# Fitting a nanobody to the helices of NusB

The starting design was a 117-residue nanobody that could not be placed reliably on its target, the transcription antitermination protein NusB from Rickettsia massiliae. Every structure and effect on binding described here was computed, not measured.

Target sequence: MSSNKINKKSIARIAAVQAIYQNILQNNDDMDDIMQNVLSFYQNNNSITDLPENLKISLSISHFKMLVKSVFENINKLDEIIDNHLTNDKDPAHMPILLRALLRVSICELLFCPTTPAKVVINEYTDIANDMLNEHEIGFVNSVLDKIAKEHTRLI

Starting nanobody: QLQLVESGGGLVQAGGSLRLSCTASGSAYSMGWFRQGPGKEREFVAVIIVSDGSTYYVDSVKGRFTISRDNAKNTLYLQMNSLKSEDTAVYYCAARVQPKKIGLAYWGKGTRVTVSS

The predicted pose of the binder on its target:
Amino acid sequence: MSSNKINKKSIARIAAVQAIYQNILQNNDDMDDIMQNVLSFYQNNNSITDLPENLKISLSISHFKMLVKSVFENINKLDEIIDNHLTNDKDPAHMPILLRALLRVSICELLFCPTTPAKVVINEYTDIANDMLNEHEIGFVNSVLDKIAKEHTRLI
Amino acid sequence: QLQLVESGGGLVQAGGSLRLSCTASGSAYSMGWFRQGPGKEREFVAVIIVSDGSTYYVDSVKGRFTISRDNAKNTLYLQMNSLKSEDTAVYYCAARVQPKKIGLAYWGKGTRVTVSS
């Protein structure tokens, strides 16, 4: 059986976090340019004639583009939600860039992608957080997504 | 968060050589080079898999470019020989940290290579 179908959306989520991270890091608001640059990492694997099949990366381009576009369309609302979950003494401007990127994408999929069950979204972005963030940040992501999922029942 | 710092870019005549370096602040699963020429999309150049040293190249650079890594220094190199004007680009170091099928790719700020006729 091909594992590519099972992993394609997970890879798309990772790629979307990468895109939003680059948006913030480079102060680049050109969504199409950012998506092309991130996709070049994944799509150029297919143009390498010697690359073994087990090293080729395959992602759901449609899921990737949907996530990035949805984040850009809702960025002010996503940031408001993120900032409202901070405790009273924390400065939103000091949030690490990678943490904010992951929260933007994960909250966006949780709230605005009705075809993905909330449990699946939480599990997927928890796995991504474990790969990218420290223990404190992982706990914060889990706390935020759990709280939103409890409130999200009226969107499903 | 992994930091990547490229160096070694510059101006070189066609047929010449350059060696690019990239120092990583931490461990990576794979490291590689990408480039973006004037008015072009960013493209893959080469990758090395840290665990077994396997290397892979885009066809246009095979036989001319060699990717390598010094494990002790956590430094990636790209030896570029027989340079052509088409190799003119900003070269970006990239790394993938996590082996769970796919991890986040980290990018440096790039180093400029200009190949003059």
């Amino acid at each position: 059986m091909s594992s590519n179908k099972i992993n394609k959306k997970s890879i798309a989520r990772i790629a979307a976090v990468q895109a939003i991270y680059q948006n913030i890091l480079q102060n680049n608001d050109d969504m199409d340019d950012i998506m092309q640059n991130v996709l070049s990492f994944y799509q150029n694997n297919n143009s390498i004639t010697d690359l073994p099949e087990n090293l080729k990366i395959s992602l759901s381009i449609s899921h990737f583009k949907m996530l990035v576009k949805s984040v850009f369309e809702n960025i002010n609302k996503l940031d408001e939600i993120i900032d409202n979950h901070l405790t009273n003494d924390k400065d939103p401007a000091h949030m690490p860039i990678l943490l904010r990127a992951l929260l933007r994408v994960s909250i966006c999929e949780l709230l605005f992608c009705p075809t993905t069950p909330a449990k699946v979204v939480i599990n997927e972005y928890t796995d991504i957080a474990n790969d990218m963030l420290n223990e404190h940040e992982i706990g914060f992501v889990n706390s935020v997504l759990d709280k939103i999922a409890k409130e999200h029942t009226r969107l499903i | 968060q992994l930091q990547l710092v490229e160096s070694g870019g510059g101006l070189v005549q066609a047929g010449g050589s350059l060696r690019l370096s990239c120092t990583a602040s931490g461990s990576a699963y794979s490291m590689g080079w990408f480039r973006q020429g004037p008015g072009k999309e960013r493209e893959f150049v080469a990758v090395i898999i840290v665990s077994d040293g396997s290397t892979y190249y885009v066809d246009s650079v095979k036989g001319r470019f060699t990717i390598s890594r010094d494990n002790a220094k956590n430094t990636l190199y790209l030896q570029m020989n027989s340079l052509k004007s088409e190799d003119t680009a900003v070269y970006y170091c990239a790394a993938r940290v996590q082996p769970k099928k796919i991890g986040l790719a980290y990018w440096g700020k790039g180093t400029r290579v200009t190949v003059s006729s």

Residues are numbered sequentially along each chain, without an antibody scheme. Each step edited the incumbent, the best nanobody up to that point.

## The CDR3 loop

Step 1 changed proline 99 to glutamine and lysine 101 to arginine in CDR3, the nanobody's third binding loop. Neither old residue had contacts that could be trusted. The modelled interface improved slightly, and both edits were kept. A credible pose emerged, with Arg101 lying against target Ile6 and forming salt bridges to target Asp127 and Asp131, while Gln99 only grazed Asp131. Arginine's broad charged tip may suit two acids one helical turn apart, though removing the proline could also have helped.

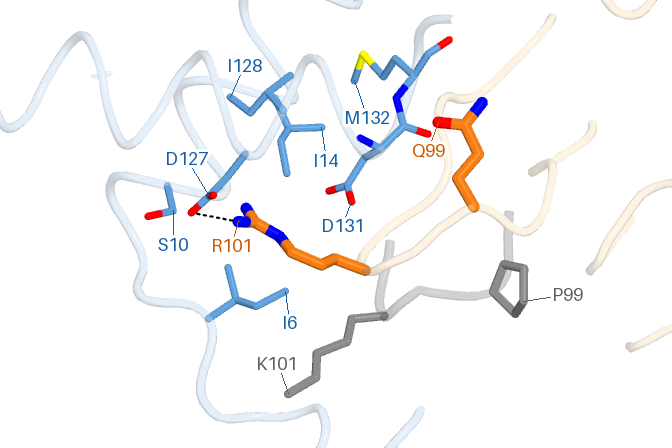
Lysine 101 to arginine and proline 99 to glutamine near target Ile6, Asp127 and Asp131, with the old binder laid onto the new pose, old side chains gray, new ones orange and target residues blue. In every panel, a dashed line is a polar contact in that particular model; the description keeps to bonds found in a majority of the models.

Step 2 changed arginine 101 to asparagine and isoleucine 102 to valine. Both old residues touched target Ile6, and the arginine held the two salt bridges. The prediction hardly moved, so the incumbent stayed. Asn101 made a hydrogen bond to target Asp131, and Val102 nestled among target Ile6, Ile11, Tyr42 and Ile57. Broader nonpolar contact may have offset the lost charge pairing.

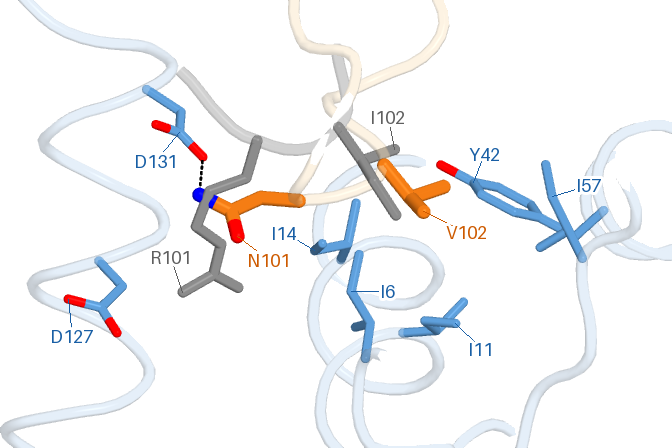
Isoleucine 102 to valine and arginine 101 to asparagine, with target Ile6, Ile11, Tyr42 and Asp131.

Step 3 returned the salt-bridging arginine 101 to lysine and changed alanine 105 to leucine. The alanine had rested on target Phe41, with a backbone hydrogen bond to target Gln18. The variant came out about level in the prediction and was not kept. Its pose was uncertain, leaving no contacts to interpret.

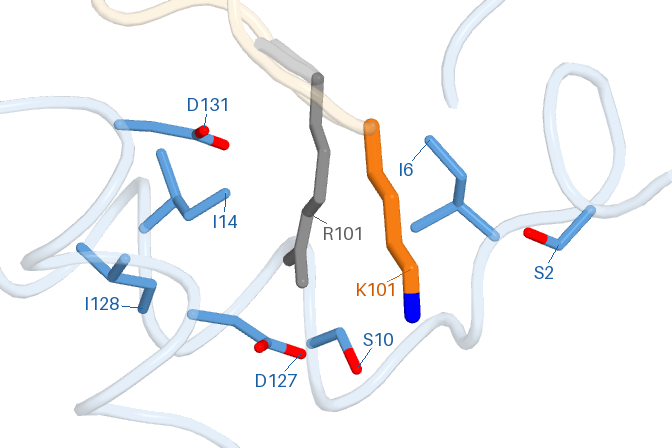
Arginine 101 to lysine, with target Ile6, Asp127 and Asp131.

## Around target Phe41 and Tyr21

Step 4 changed alanine 105 to aspartate and tyrosine 106 to leucine, residues that had touched target Phe41 and Tyr21, respectively. This design was predicted to bind more weakly and was dropped. It had no dependable pose. A charge beside a phenyl ring could be costly, as could losing an aromatic contact, but the two effects could not be separated.

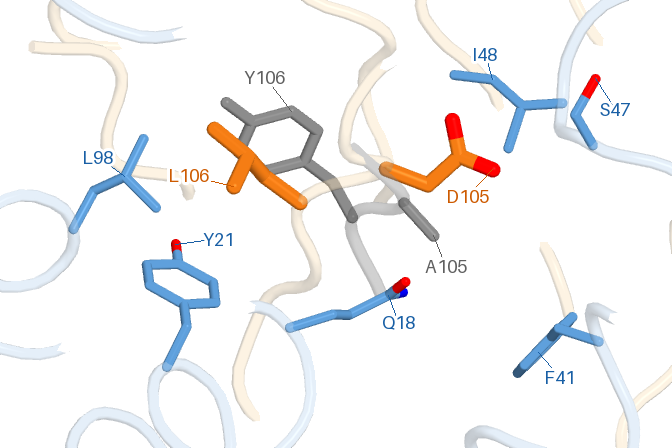
Alanine 105 to aspartate and tyrosine 106 to leucine, with target Gln18, Tyr21 and Phe41.

Step 5 changed tyrosine 56 to phenylalanine and tyrosine 106 to alanine. Tyr56 had lain along target Asp50, Leu51, Pro52 and Leu55, and Tyr106 against target Tyr21. The modelled interface deteriorated, and the incumbent stood. Again the pose was unresolved. Both variants lacking Tyr106 had fallen behind, suggesting that its ring mattered, although each carried a second edit.

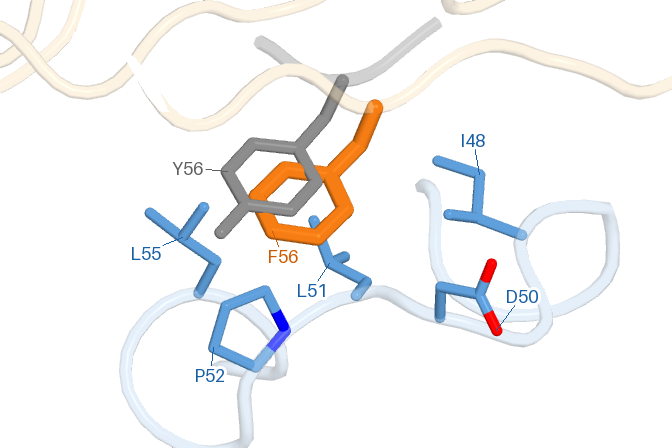
Tyrosine 56 to phenylalanine, with target Asp50, Leu51, Pro52 and Leu55.

Step 6 changed serine 54 to lysine, glutamine 99 to glycine and alanine 105 to phenylalanine. Ser54 had no lasting contact, Gln99 brushed target Asp131, and Ala105 sat on target Phe41. The trio came out ahead in the prediction and became the incumbent. Phe105 reached both Phe41 and Tyr42 of the target, while Lys54 and Gly99 had no regular partners. Nearby, binder Ala94 gained contact with target Phe41, and binder Trp107 with target Val38. Extending an aromatic cluster was the likeliest benefit, though glycine might also have relaxed the loop.

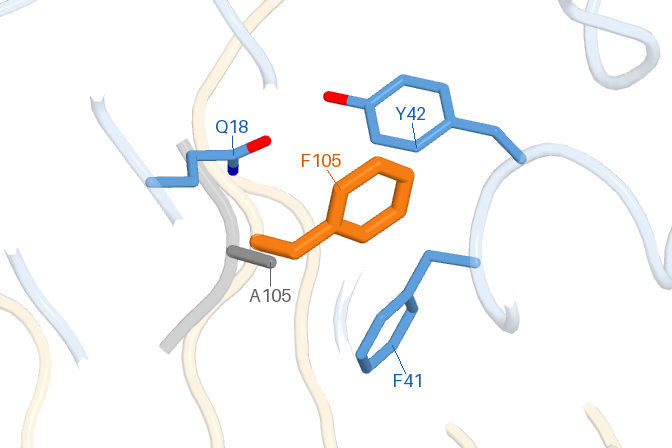
Alanine 105 to phenylalanine, with target Gln18, Phe41 and Tyr42.

## Between target Asp131 and Ile57

Step 7 changed arginine 101 to histidine and leucine 104 to glutamine. Arg101 had touched target Ile6 and Asp127 and paired with Asp131, while Leu104 lay against target Gln18, Leu98 and Met132. The pair was computed to be unfavorable and was discarded. In a shifted pose, both new residues hydrogen-bonded to target Asp131, but the salt bridge and position 104's contacts with target Gln18 and Leu98 were gone. The polar contacts apparently did not repay those losses.

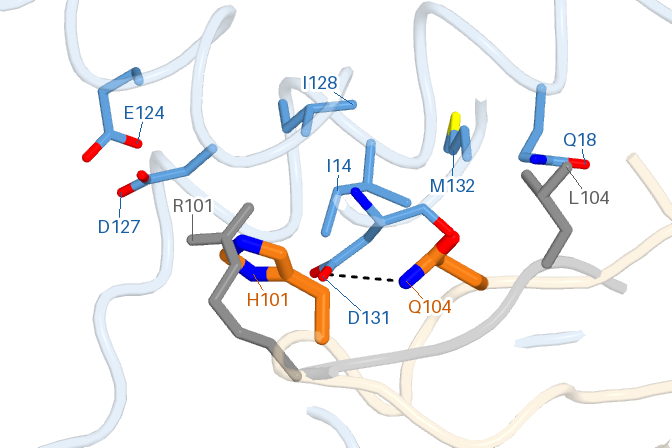
Arginine 101 to histidine and leucine 104 to glutamine, with target Ile14, Gln18, Asp131 and Met132.

Step 8 changed isoleucine 49 to leucine, glutamine 98 to glycine and glycine 103 to proline. Only Ile49 had a consistent partner, target Leu55. Predicted binding was essentially unchanged, and the incumbent remained. The nanobody moved, bringing Leu49 to target Asp50 and Pro103 against target Glu53, Asn54 and Ile57. Binder Arg42 lost hydrogen bonds to target Gln36 and Asn37 and gained one to Gln26, so gains and losses may have balanced.

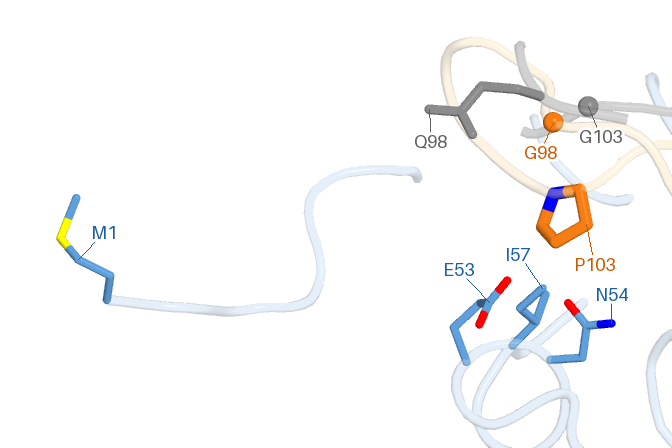
Glycine 103 to proline and glutamine 98 to glycine, with target Glu53, Asn54 and Ile57.

Step 9 changed arginine 96 to glutamine and glycine 99 to proline. The arginine had skimmed target Asn54 and Ile57, and the glycine had no stable contact. This variant came out behind in the prediction and was set aside. Neither new residue engaged the target, but binder Arg101 lost its packing against target Ile6 and Asp127, and binder Leu104 left target Met132. Proline may have constrained the loop in a way that displaced its neighbors.

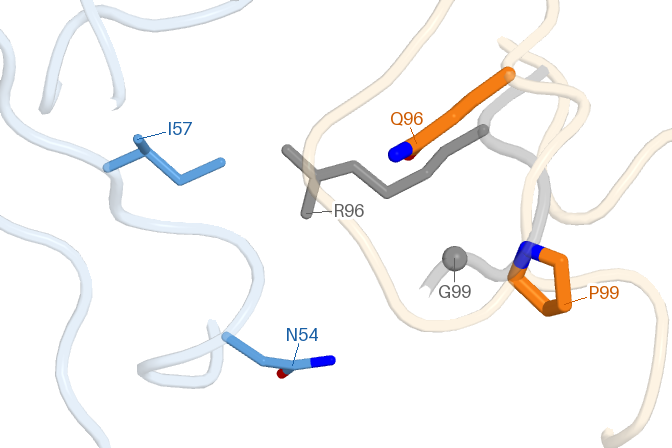
Arginine 96 to glutamine and glycine 99 to proline, with target Asn54 and Ile57.

Step 10 combined arginine 96 to glutamine with valine 50 to serine and glutamine 98 to asparagine. Of the old residues, only Arg96 reached the target, and lightly. The modelled interface was about as good as before, and nothing was carried forward. Gln96 met target Phe41, Asn98 brushed target Asp131, and Ser50 stayed clear. Glutamine was thus tolerable at 96, which pointed toward the proline as the liability in step 9.

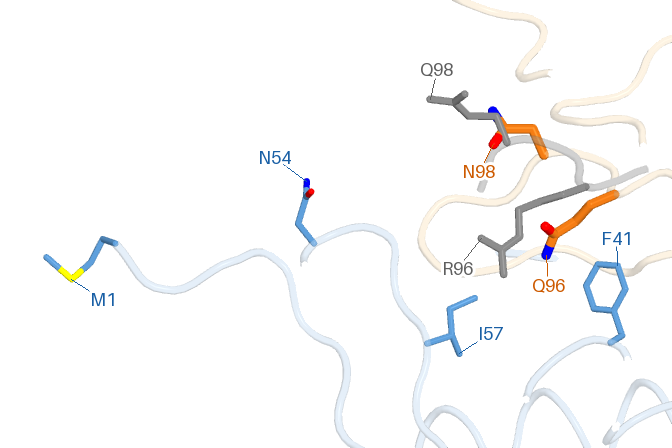
Arginine 96 to glutamine and glutamine 98 to asparagine, with target Phe41, Asn54 and Ile57.

Step 11 changed arginine 101 to lysine and phenylalanine 105 to leucine, replacing the partners of target Asp131 and of target Phe41 and Tyr42. The design was predicted to bind more weakly, so the incumbent held. Lys101 formed salt bridges with target Glu124 and Asp127 instead of Asp131, and Leu105 still touched both rings. Keeping charge and hydrophobicity seemed insufficient, perhaps because one or both of the flatter originals fitted better.

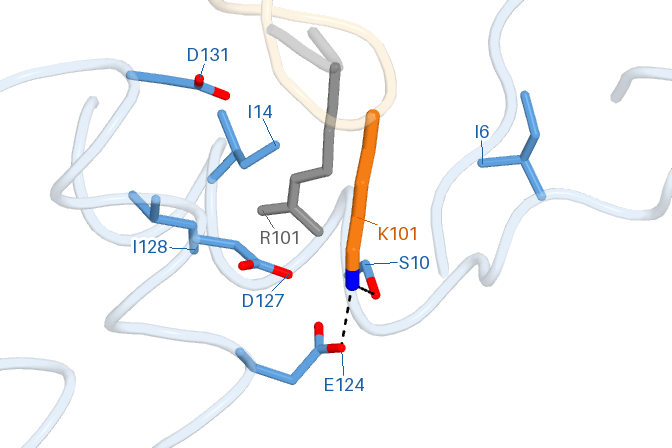
Arginine 101 to lysine, with target Ser10, Glu124, Asp127 and Asp131.

## The target's Ile48 to Ile57 stretch and its surroundings

Step 12 changed glutamine 98 to lysine and glycine 103 to proline, at positions with no persistent target contact. The result was predicted to bind more tightly and became the incumbent. Pro103 settled on target Ile57, while Lys98 remained unengaged. The pose shifted, bringing binder Phe34 and Val47 onto target Ile48. Proline may have stiffened the loop in a useful shape, but it had brought no net gain in step 8, so its accompanying edits probably mattered.

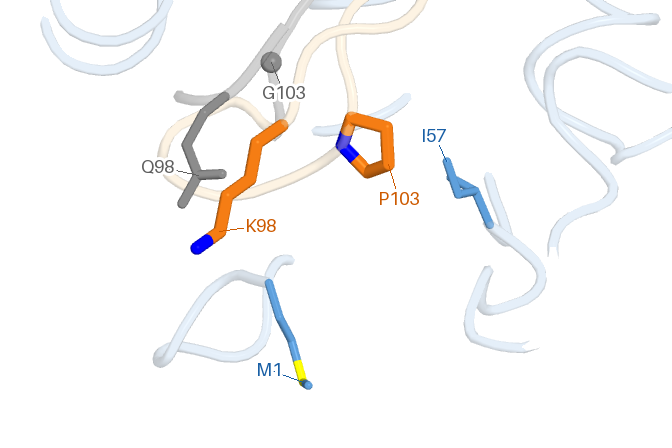
Glycine 103 to proline and glutamine 98 to lysine, with target Met1 and Ile57.

Step 13 changed alanine 95 to phenylalanine and proline 103 to leucine. Ala95 had just reached target Ile48, and Pro103 rested on target Ile57. The modelled interface deteriorated sharply, and the edits were dropped. Leu103 touched target Leu55, Phe95 found no partner, and the altered pose took binder Phe34 and Val47 off target Ile48. A bulky ring at 95 may have crowded that face of the nanobody.

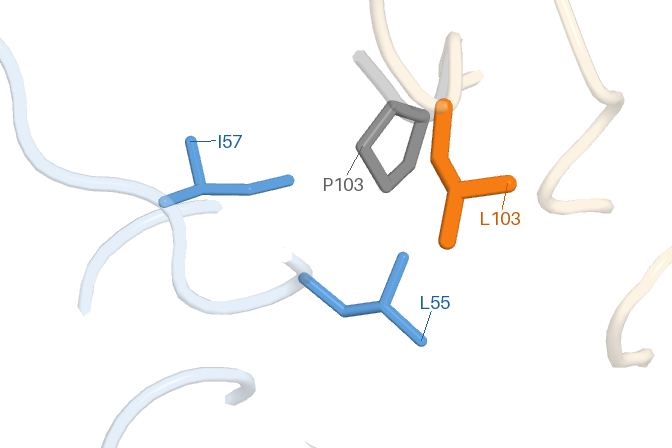
Proline 103 to leucine, with target Leu55 and Ile57.

Step 14 changed arginine 96 to glutamine, lysine 100 to glutamine and phenylalanine 105 to methionine. Arg96 had touched target Leu51, Lys100 hydrogen-bonded to target Asn130, and Phe105 contacted target Phe41, Tyr42 and Thr49. The set was computed to be strongly unfavorable and was not kept. Both glutamines made hydrogen bonds, but Met105 retained only Phe41 of those three packing partners, and binder Phe34 left target Phe41 and Ile48. A thinner hydrophobic cluster was a plausible cause, as was the removal of two positive charges.

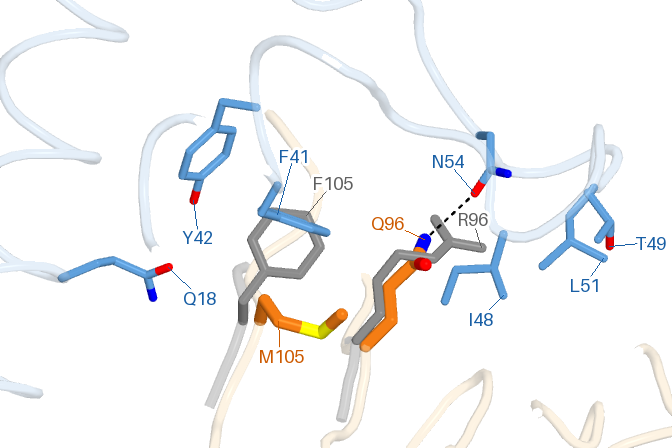
Phenylalanine 105 to methionine and arginine 96 to glutamine, with target Phe41, Tyr42, Thr49, Leu51 and Asn54.

Step 15 changed glycine 32 to leucine and arginine 101 to asparagine. Gly32 had grazed target Ile48, and Arg101 held its salt bridge to target Asp131. The variant came out far behind in the prediction, leaving the incumbent in place. Asn101 hydrogen-bonded to that aspartate, Leu32 made no lasting contact, and binder Phe34 and Val47 again lost target Ile48 as the pose moved. Since asparagine had been tolerated in step 2, albeit in another background, added bulk at 32 was the stronger suspect.

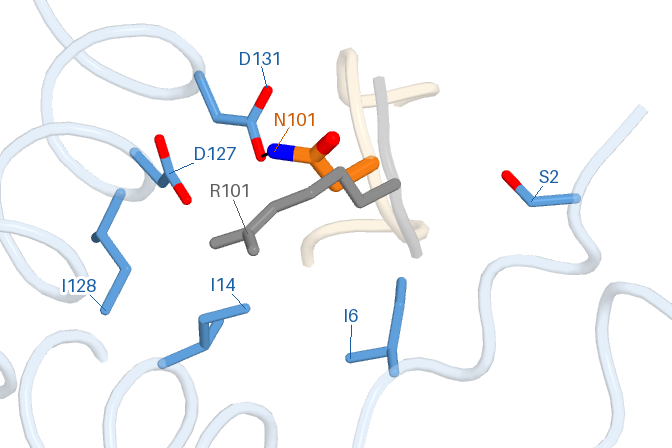
Arginine 101 to asparagine, with target Ile6, Asp127 and Asp131.

Step 16 changed arginine 96 to histidine and proline 103 to leucine, residues that had touched target Leu51 and Ile57, respectively. The prediction showed little difference, and the incumbent was retained. In a shifted pose, His96 covered target Leu55 and Ile57 and Leu103 met target Asn54, possibly compensating for binder Phe34 leaving target Phe41 and Ile48. Leucine could therefore be accommodated at 103, casting more suspicion on Phe95 in step 13.

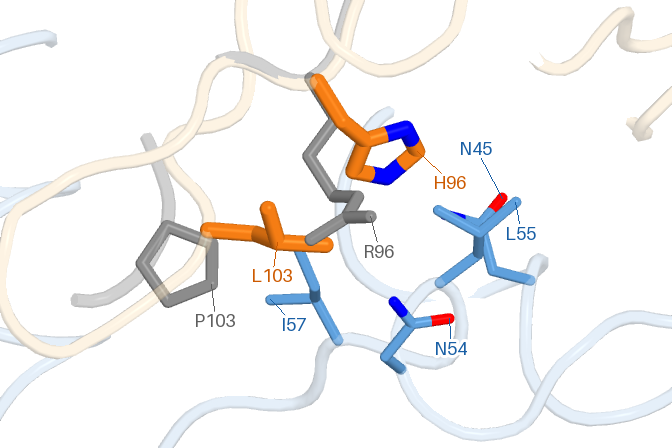
Arginine 96 to histidine and proline 103 to leucine near target Asn54, Leu55 and Ile57, with the old binder laid onto the new pose.

## The whole interface

The best design came from step 12 and was predicted to bind far more tightly than the start, with moderate confidence in its modelled interface. It differed from the start in carrying Lys54, Lys98, Gly99, Arg101, Pro103 and Phe105.

Final nanobody: QLQLVESGGGLVQAGGSLRLSCTASGSAYSMGWFRQGPGKEREFVAVIIVSDGKTYYVDSVKGRFTISRDNAKNTLYLQMNSLKSEDTAVYYCAARVKGKRIPLFYWGKGTRVTVSS

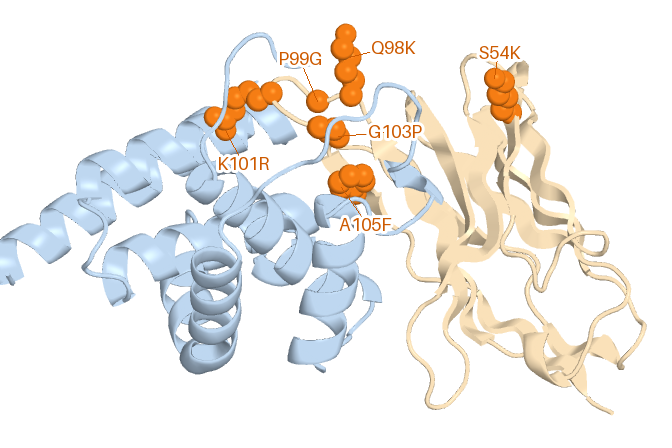
The final complex, with the target pale blue, the binder pale orange and side chains that differ from the start as orange spheres.

The predictions favored a binder that met NusB's aromatic residues with rings of its own: Phe105 against target Phe41 and Tyr42, Tyr106 against target Tyr21, and Trp107 against target Val38 and Phe41. At target Asp127 and Asp131 they favored arginine at 101, although some variants with asparagine or lysine drew level. Nonpolar Ile102 and Leu104 covered target Ile6, Ile11, Ile14 and Met132. The preferred loop combined flexible Gly99 with Pro103 on target Ile57, while binder Phe34 and Val47 lay against target Ile48. Lys54 and Lys98 had no contacts to explain any benefit.

Because edits always came in groups, the cautions are inferences. The predictions argued against bulk at binder positions 32 and 95, proline at 99, a polar residue at 104, and giving up the rings at 105 or 106.